User: The target is the quinol monooxygenase YgiN from Actinomycetes, or possibly one domain of it, and the binder is a nanobody.

Target sequence: MPEVNVVAVIKAREGKGDELATALTGLANATHGEGGCIHYSLHRGLQDADTFVTVEKWGSQQDLEGHMAAPHMQAAISQFQSLLAGAPTIIPLGAISLDDAEKGIF

Starting nanobody: QVQLVESGGGLVQPGGSLRLSCAASRSIFALYSVGWYRQAPGKERESVASHPPFEPPEYADSVKGRFTISRDNAKNTVYLQMNSLKPEDTAVYYCTTRALWGSRPSWGQGTQVTVSS

Backbone model:
Amino acid sequence: MPEVNVVAVIKAREGKGDELATALTGLANATHGEGGCIHYSLHRGLQDADTFVTVEKWGSQQDLEGHMAAPHMQAAISQFQSLLAGAPTIIPLGAISLDDAEKGIF
Amino acid sequence: QVQLVESGGGLVQPGGSLRLSCAASRSIFALYSVGWYRQAPGKERESVASHPPFEPPEYADSVKGRFTISRDNAKNTVYLQMNSLKPEDTAVYYCTTRALWGSRPSWGQGTQVTVSS
Repeated sequence: MPEVNVVAVIKAREGKGDELATALTGLANATHGEGGCIHYSLHRGLQDADTFVTVEKWGSQQDLEGHMAAPHMQAAISQFQSLLAGAPTIIPLGAISLDDAEKGIF
Repeated sequence: QVQLVESGGGLVQPGGSLRLSCAASRSIFALYSVGWYRQAPGKERESVASHPPFEPPEYADSVKGRFTISRDNAKNTVYLQMNSLKPEDTAVYYCTTRALWGSRPSWGQGTQVTVSS
């Protein structure tokens, strides 16, 4: 089963950026404990501090689906109603092979 | 794959009300968009109501103020409350869901709503 990369873009409501950063940090730290999680990094916008991006790699589509149903994901979701400006953008991706295995892979 | 089964359709007089239900085969988490579409004979399928996560619901102009989408995550069920029904609302109504990480929505088989005297 092929690996799945994901980019998610998550935007905080005005004034909620720091609270969202804390919530997403907790989610990321818990997510690293999942056996299907190969990579999960969290980033905050340099030009828009209310924008956050995760860059993710999962062992399979099933591992991604397991993450979406995980208890720590459910806990994070319960916080999102008051924190998010809208629906996250979540884009599953397949990697395109590149010549440089270090610079072309995350 | 989420399987969806609609119910609650039927024959109703103009001005009447119906509540459509859509049972999902697995949990519909807060990261799912939910919606209702309808298709009248000879017409294209059209959006009736849409509820993306963490955003207010949106409605077609023709149903605003009369229809309300809702969901009960504990029961894995999506609802469409339809009030003040008109003959123009006659159609097959389809429930749809899409996980934010999925590319294709899931659709139910549809339930017939007929509004006539």

Where is the site?

Model: It spans the target's helical stretches from Gln61 to Gln81, the loop from Leu84 to Pro88, and the strand that follows. Numbering is sequential along each chain, not by an antibody scheme. Every structure and binding outcome here is computed rather than measured.

User: The starting nanobody is our first reference, and all replacements are in the nanobody. The first trial changes leucine 100 to serine in CDR3, where the leucine rests on the target's Pro88 and Ile90. Does this make the predicted association less stable?

Model: Yes, much less stable, and no reliable pose emerges. A small polar serine probably cannot cover those nonpolar side chains.

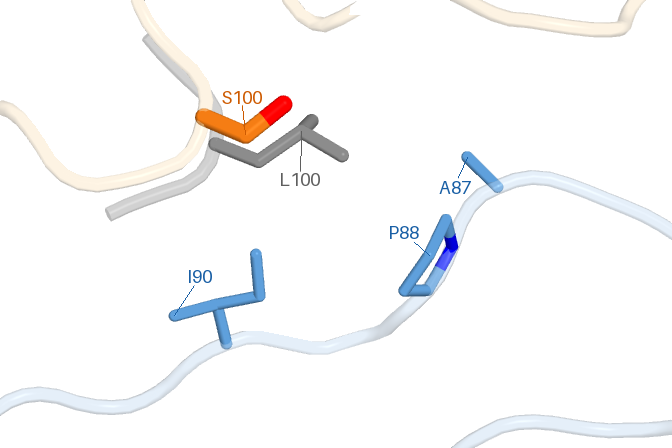
Leucine 100 to serine, with the old side chain gray, the new one orange, and the target's Ala87, Pro88 and Ile90 blue. The close-ups each come from a single predicted structure, whose polar contacts are dashed; the description keeps to bonds found in a majority of the models.

User: Take phenylalanine 29 to glutamine in CDR1, where the ring has no consistent target contact. Is this variant a stronger predicted binder than the reference?

Model: No, about equivalent, so the reference stays. Glutamine hydrogen-bonds to the backbone of the target's Met68 and lies against Met68 and Ala69. The cost of shedding water from its amide may offset those gains.

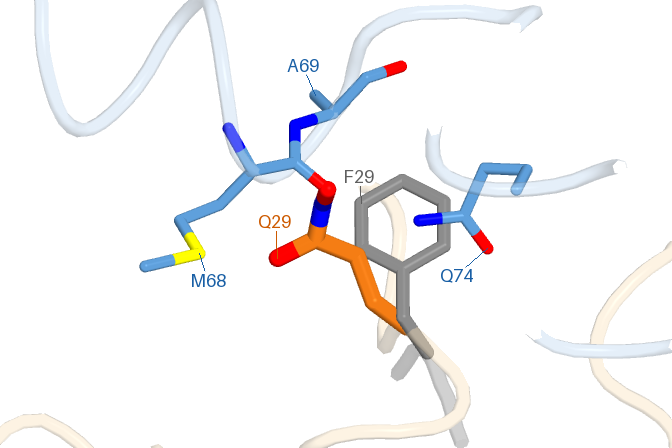
Phenylalanine 29 to glutamine, with the target's Met68, Ala69 and Gln74.

User: In CDR2, Pro53 sits against the target's Ala87. Is proline 53 to methionine expected to be worse at binding?

Model: Yes, far worse, with no dependable placement on the target. Proline restricts the backbone and may hold CDR2 in shape, which flexible methionine cannot do.

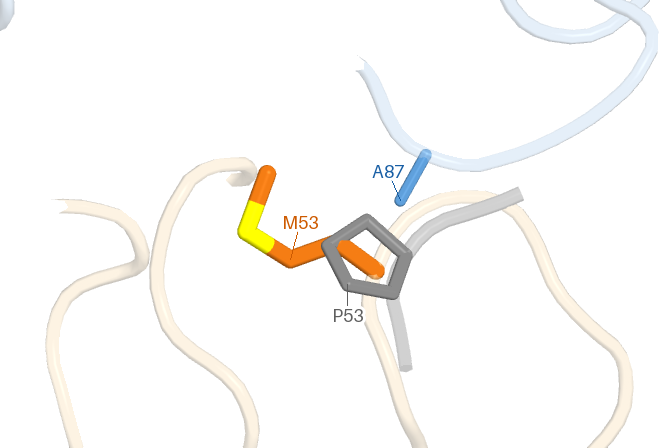
Proline 53 to methionine, beside the target's Ala87.

User: Next are phenylalanine 29 to isoleucine and phenylalanine 54 to valine. Phe29 has no lasting contact, while Phe54 in CDR2 meets the target's Phe80, Gln81, Leu84, Gly86 and Pro88. Does the modelled variant bind more tightly?

Model: No, less tightly. Ile29 only grazes the target's Met68, Gln74 and Ile77. Val54 touches its Phe80, Gly86 and Ala87 but misses Gln81, Leu84 and Pro88. Valine may underfill the ring's space, though neither replacement is tested alone.

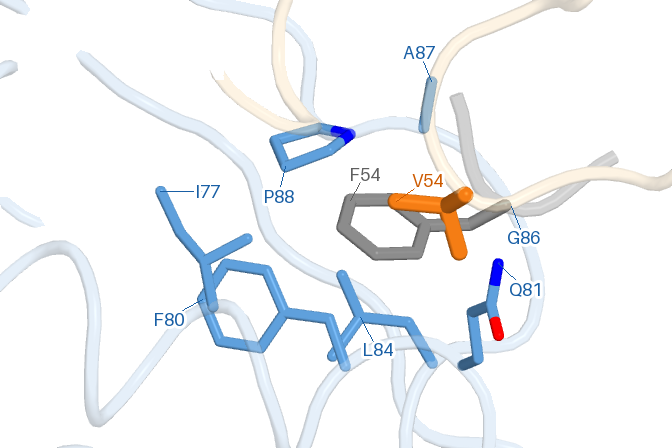
Phenylalanine 54 to valine, with the target's Phe80, Gln81, Leu84, Gly86 and Pro88.

User: Leu31 in CDR1 leans on the target's Ile77. Is leucine 31 to serine harmful or helpful to the predicted complex?

Model: Very harmful, leaving the binding pose uncertain. This suggests that the position needs a sizeable hydrophobic side chain against the target's helix.

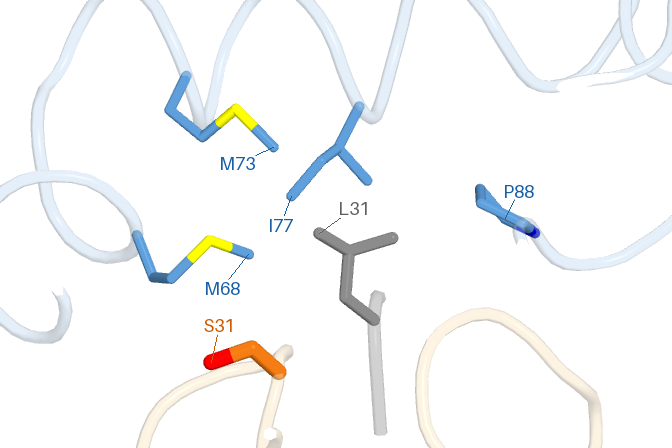
Leucine 31 to serine, with the target's Met68, Met73, Ile77 and Pro88.

User: Consider leucine 31 to glycine with phenylalanine 54 to valine. The old residues cover the target's Ile77 and its patch around Phe80, respectively. Does the computed association become less stable?

Model: Yes, by a wide margin, and no convincing pose is found. Both replacements remove nonpolar bulk, a likely cause, although their shares cannot be separated.

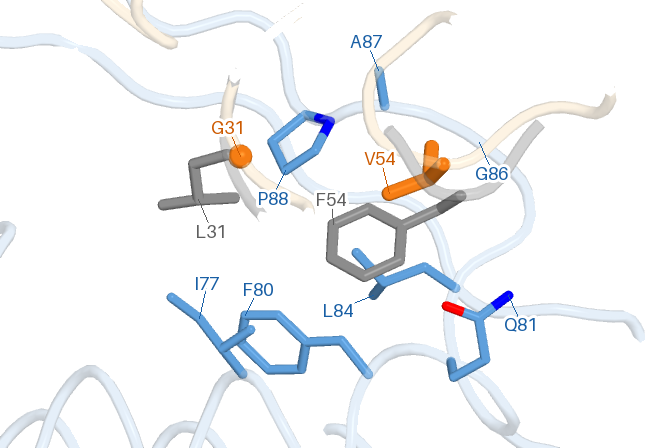
Leucine 31 to glycine and phenylalanine 54 to valine, overlaid on the reference pose near the target's Ile77, Phe80 and Pro88.

User: Gly102 in CDR3 makes no regular contact with the target. Does glycine 102 to arginine give a stronger predicted binder?

Model: Yes, stronger, and it becomes the reference. Arginine forms a salt bridge with the target's Glu65, which already hydrogen-bonds to the nanobody's Trp101. The nanobody's Leu31 also gains contact with the target's Pro88. Pairing opposite charges plausibly explains the improvement.

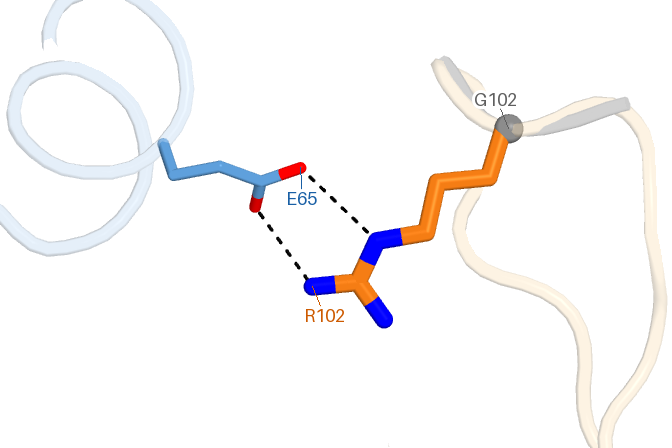
Glycine 102 to arginine, beside the target's Glu65.

User: Glu55 in CDR2 touches the target's Gly86 and hydrogen-bonds to its Ala87 backbone. Is glutamate 55 to isoleucine worse in the predictions?

Model: Yes, it is worse. Isoleucine keeps the Gly86 contact, but its side chain cannot hydrogen-bond. The nanobody's Pro53 also loses a backbone hydrogen bond to the target's Ala87. Its Phe54 trades the target's Gly86 for Ile77, and its Leu31 leaves the target's Pro88. Glutamate seems to help align CDR2.

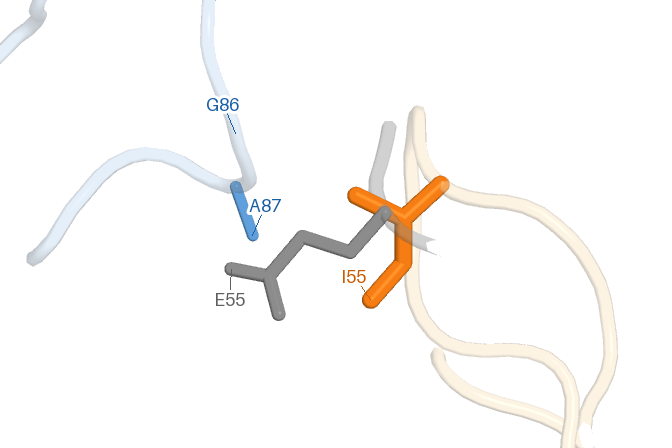
Glutamate 55 to isoleucine, with the target's Gly86 and Ala87.

User: Ala30 in CDR1 just brushes the target's Ile77. With alanine 30 to glycine, is the nanobody expected to bind more tightly?

Model: Yes, more tightly, so Gly30 joins Arg102 in the reference. Glycine still only skims Ile77, and the nanobody's Phe29 loses a contact with the target's Ala69. The contacts do not explain the gain; extra backbone freedom is one possibility.

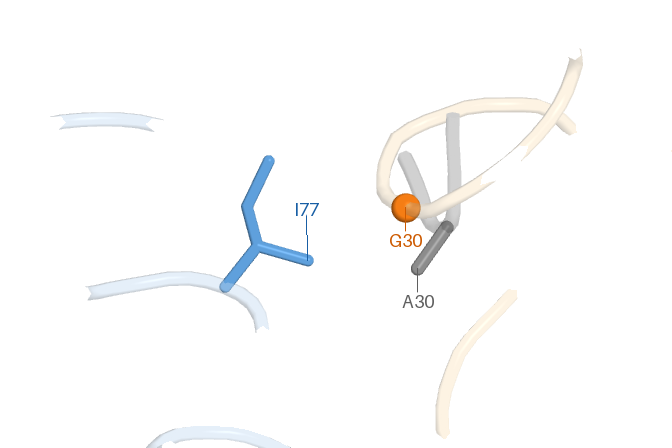
Alanine 30 to glycine, near the target's Ile77.

User: In this reference, Pro53 both touches the target's Ala87 and shares a backbone hydrogen bond with it. Is proline 53 to arginine harmful or helpful in the model?

Model: Severely harmful, with no trustworthy pose. As with methionine, a long flexible side chain probably makes a poor substitute for the compact ring.

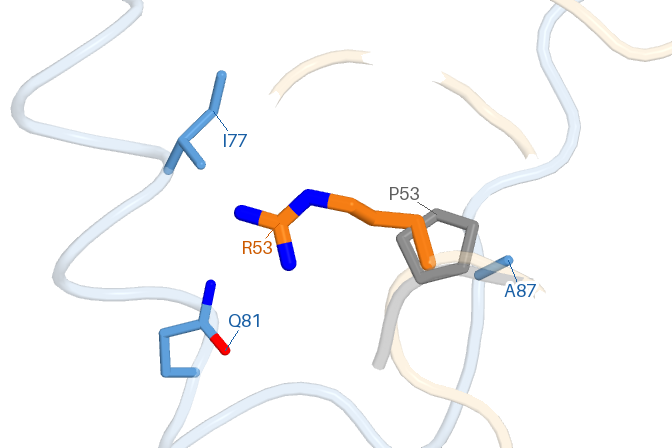
Proline 53 to arginine, overlaid on the reference pose near the target's Ile77, Gln81 and Ala87.

User: Does proline 53 to threonine, at that same Ala87 contact, make the predicted association less stable?

Model: Yes, less stable, though the drop is smaller than with arginine. Threonine still touches the target's Ala87, but the backbone hydrogen bond disappears. Small size may limit the damage without reproducing proline's geometry.

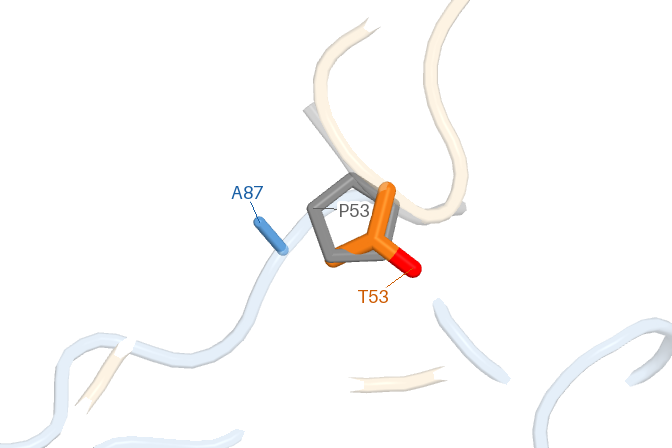
Proline 53 to threonine, beside the target's Ala87.

User: Now pair leucine 31 to tyrosine with phenylalanine 54 to methionine. Leu31 currently meets the target's Met73, Ile77 and Pro88, and Phe54 its Phe80, Gln81, Leu84, Gly86 and Pro88. Is this a stronger computed binder?

Model: No, weaker. Tyr31 additionally reaches the target's Phe80 and Ile90, and the nanobody's Phe29 picks up the target's Ser78, but Met54 retains only Leu84 and Gly86. Losses at 54 may outweigh the added packing, or the tyrosine hydroxyl may fit poorly.

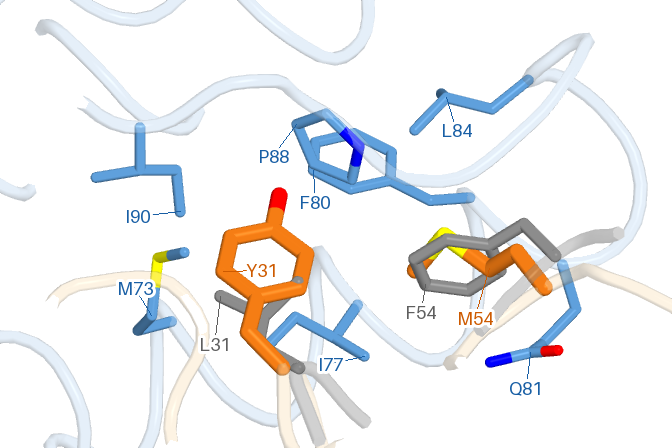
Leucine 31 to tyrosine and phenylalanine 54 to methionine, with the target's Met73, Ile77, Phe80, Leu84 and Ile90.

User: What about proline 53 to lysine with phenylalanine 54 to tryptophan? The old pair lines the target from Phe80 to Pro88. Is predicted binding worse?

Model: Yes, much worse, and the nanobody has no well-defined placement. Losing proline could be enough, given the earlier trials, so this says little about tryptophan itself.

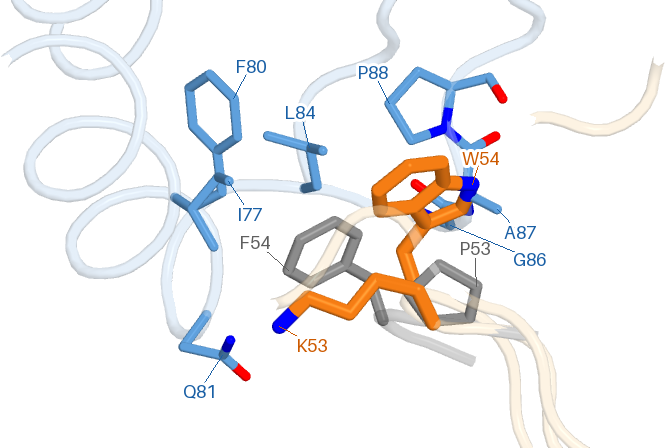
Proline 53 to lysine and phenylalanine 54 to tryptophan, overlaid on the reference pose near the target's Phe80, Leu84 and Ala87.

User: Try proline 53 to tyrosine with leucine 100 to valine. Pro53 hydrogen-bonds to the target's Ala87, while Leu100 now only lightly touches its Ala87, Pro88 and Ile90. Does the modelled variant bind more tightly?

Model: No, far less tightly. Tyr53 lies on the target's Ala87 and Pro88 without the hydrogen bond, and Val100 grazes its Pro88 and Ile90. The nanobody's Glu55 loses its hold on the target's Gly86 and Ala87, while its Phe54 gives up the target's Pro88 for Ala85 and Ala87. CDR2 appears displaced, though valine may contribute too.

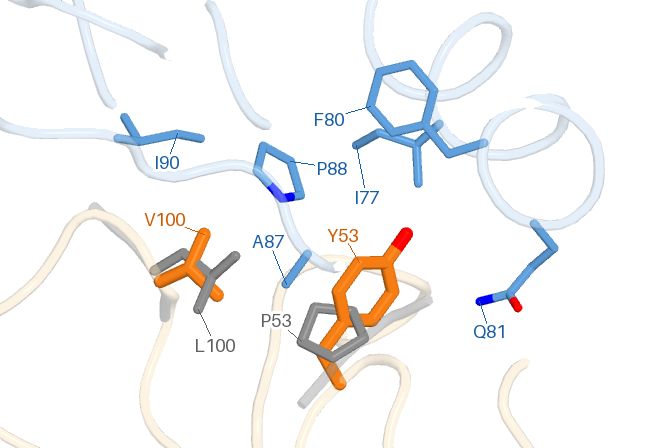
Proline 53 to tyrosine and leucine 100 to valine, with the target's Ala87, Pro88 and Ile90.

User: Is phenylalanine 54 to histidine, where the ring nestles among the target's Phe80, Leu84 and Pro88, expected to be harmful or helpful?

Model: Strongly harmful, and no credible pose results. Histidine is aromatic but smaller and more polar, so this patch probably needs hydrophobic surface as well as a flat ring.

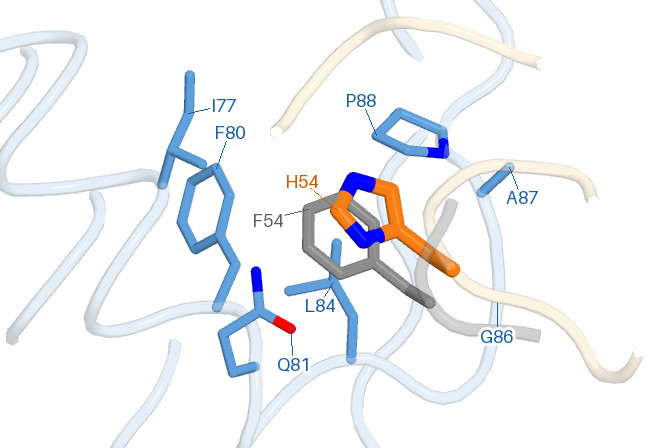
Phenylalanine 54 to histidine, overlaid on the reference pose near the target's Phe80, Gln81, Leu84 and Pro88.

User: Next come glycine 30 to asparagine and leucine 31 to phenylalanine. Gly30 skims the target's Ile77, and Leu31 meets its Met73, Ile77 and Pro88. Does the predicted association become less stable?

Model: Yes, less stable, even though Asn30 settles against the target's Ile77 and Phe31 adds its Phe80 to the leucine's contacts. The contacts do not account for the decline. Giving up glycine may be costly, but this pair cannot establish that.

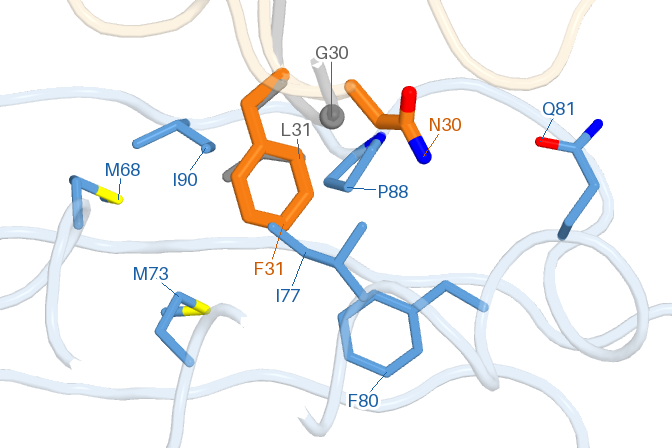
Glycine 30 to asparagine and leucine 31 to phenylalanine, with the target's Met73, Ile77, Phe80 and Pro88.

User: Take leucine 31 to phenylalanine with serine 33 to valine. Leu31 has those same partners, and Ser33 in CDR1 has no persistent target contact. Is this a stronger predicted binder?

Model: Yes, stronger, and both replacements enter the reference. Phe31 spreads across the target's Met68, Met73, Ile77, Phe80, Pro88 and Ile90, while Val33 makes no steady contact. The ring may fill this hydrophobic surface better and valine may support the loop, but neither can be credited alone. Phe31 evidently depends on its neighbours, since it also appears in the weaker Asn30 variant.

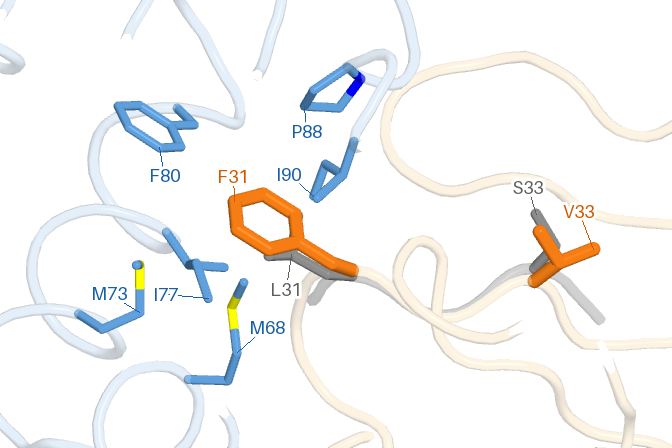
Leucine 31 to phenylalanine and serine 33 to valine, with the target's Met68, Met73, Ile77, Phe80, Pro88 and Ile90.

User: Which design is best overall?

Model: The one carrying Gly30, Phe31, Val33 and Arg102. It is predicted to bind far better than the start, with a confidently modelled interface.

Final nanobody: QVQLVESGGGLVQPGGSLRLSCAASRSIFGFYVVGWYRQAPGKERESVASHPPFEPPEYADSVKGRFTISRDNAKNTVYLQMNSLKPEDTAVYYCTTRALWRSRPSWGQGTQVTVSS

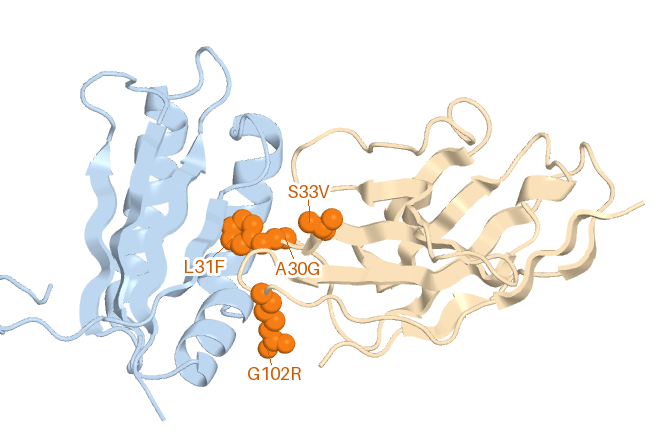
The final complex, with the target pale blue, the nanobody pale orange, and side chains that differ from the start as orange spheres.

User: What does this target want from a binder?

Model: The predictions favor a hydrophobic center with specific polar partners at its edges. Binder position 31 wants a large nonpolar side chain over the target's Met73, Ile77 and Pro88, best seen as phenylalanine alongside Gly30 and Val33. Position 54 favors phenylalanine against the target's Phe80 and Leu84, and position 100 leucine against its Pro88 and Ile90.

At one edge, the binder's Pro53 and Glu55 hydrogen-bond to the target's Ala87 backbone. At the other, the binder's Arg102 pairs with the target's Glu65, beside Trp101, which is never varied but bonds to Glu65 and covers the target's Met68 and Ile90.

The predictions argue against replacing the binder's Pro53, removing the hydrogen-bonding side chain at 55, or putting small or polar residues at 31, 54 or 100. Extra contacts alone do not guarantee better predicted binding.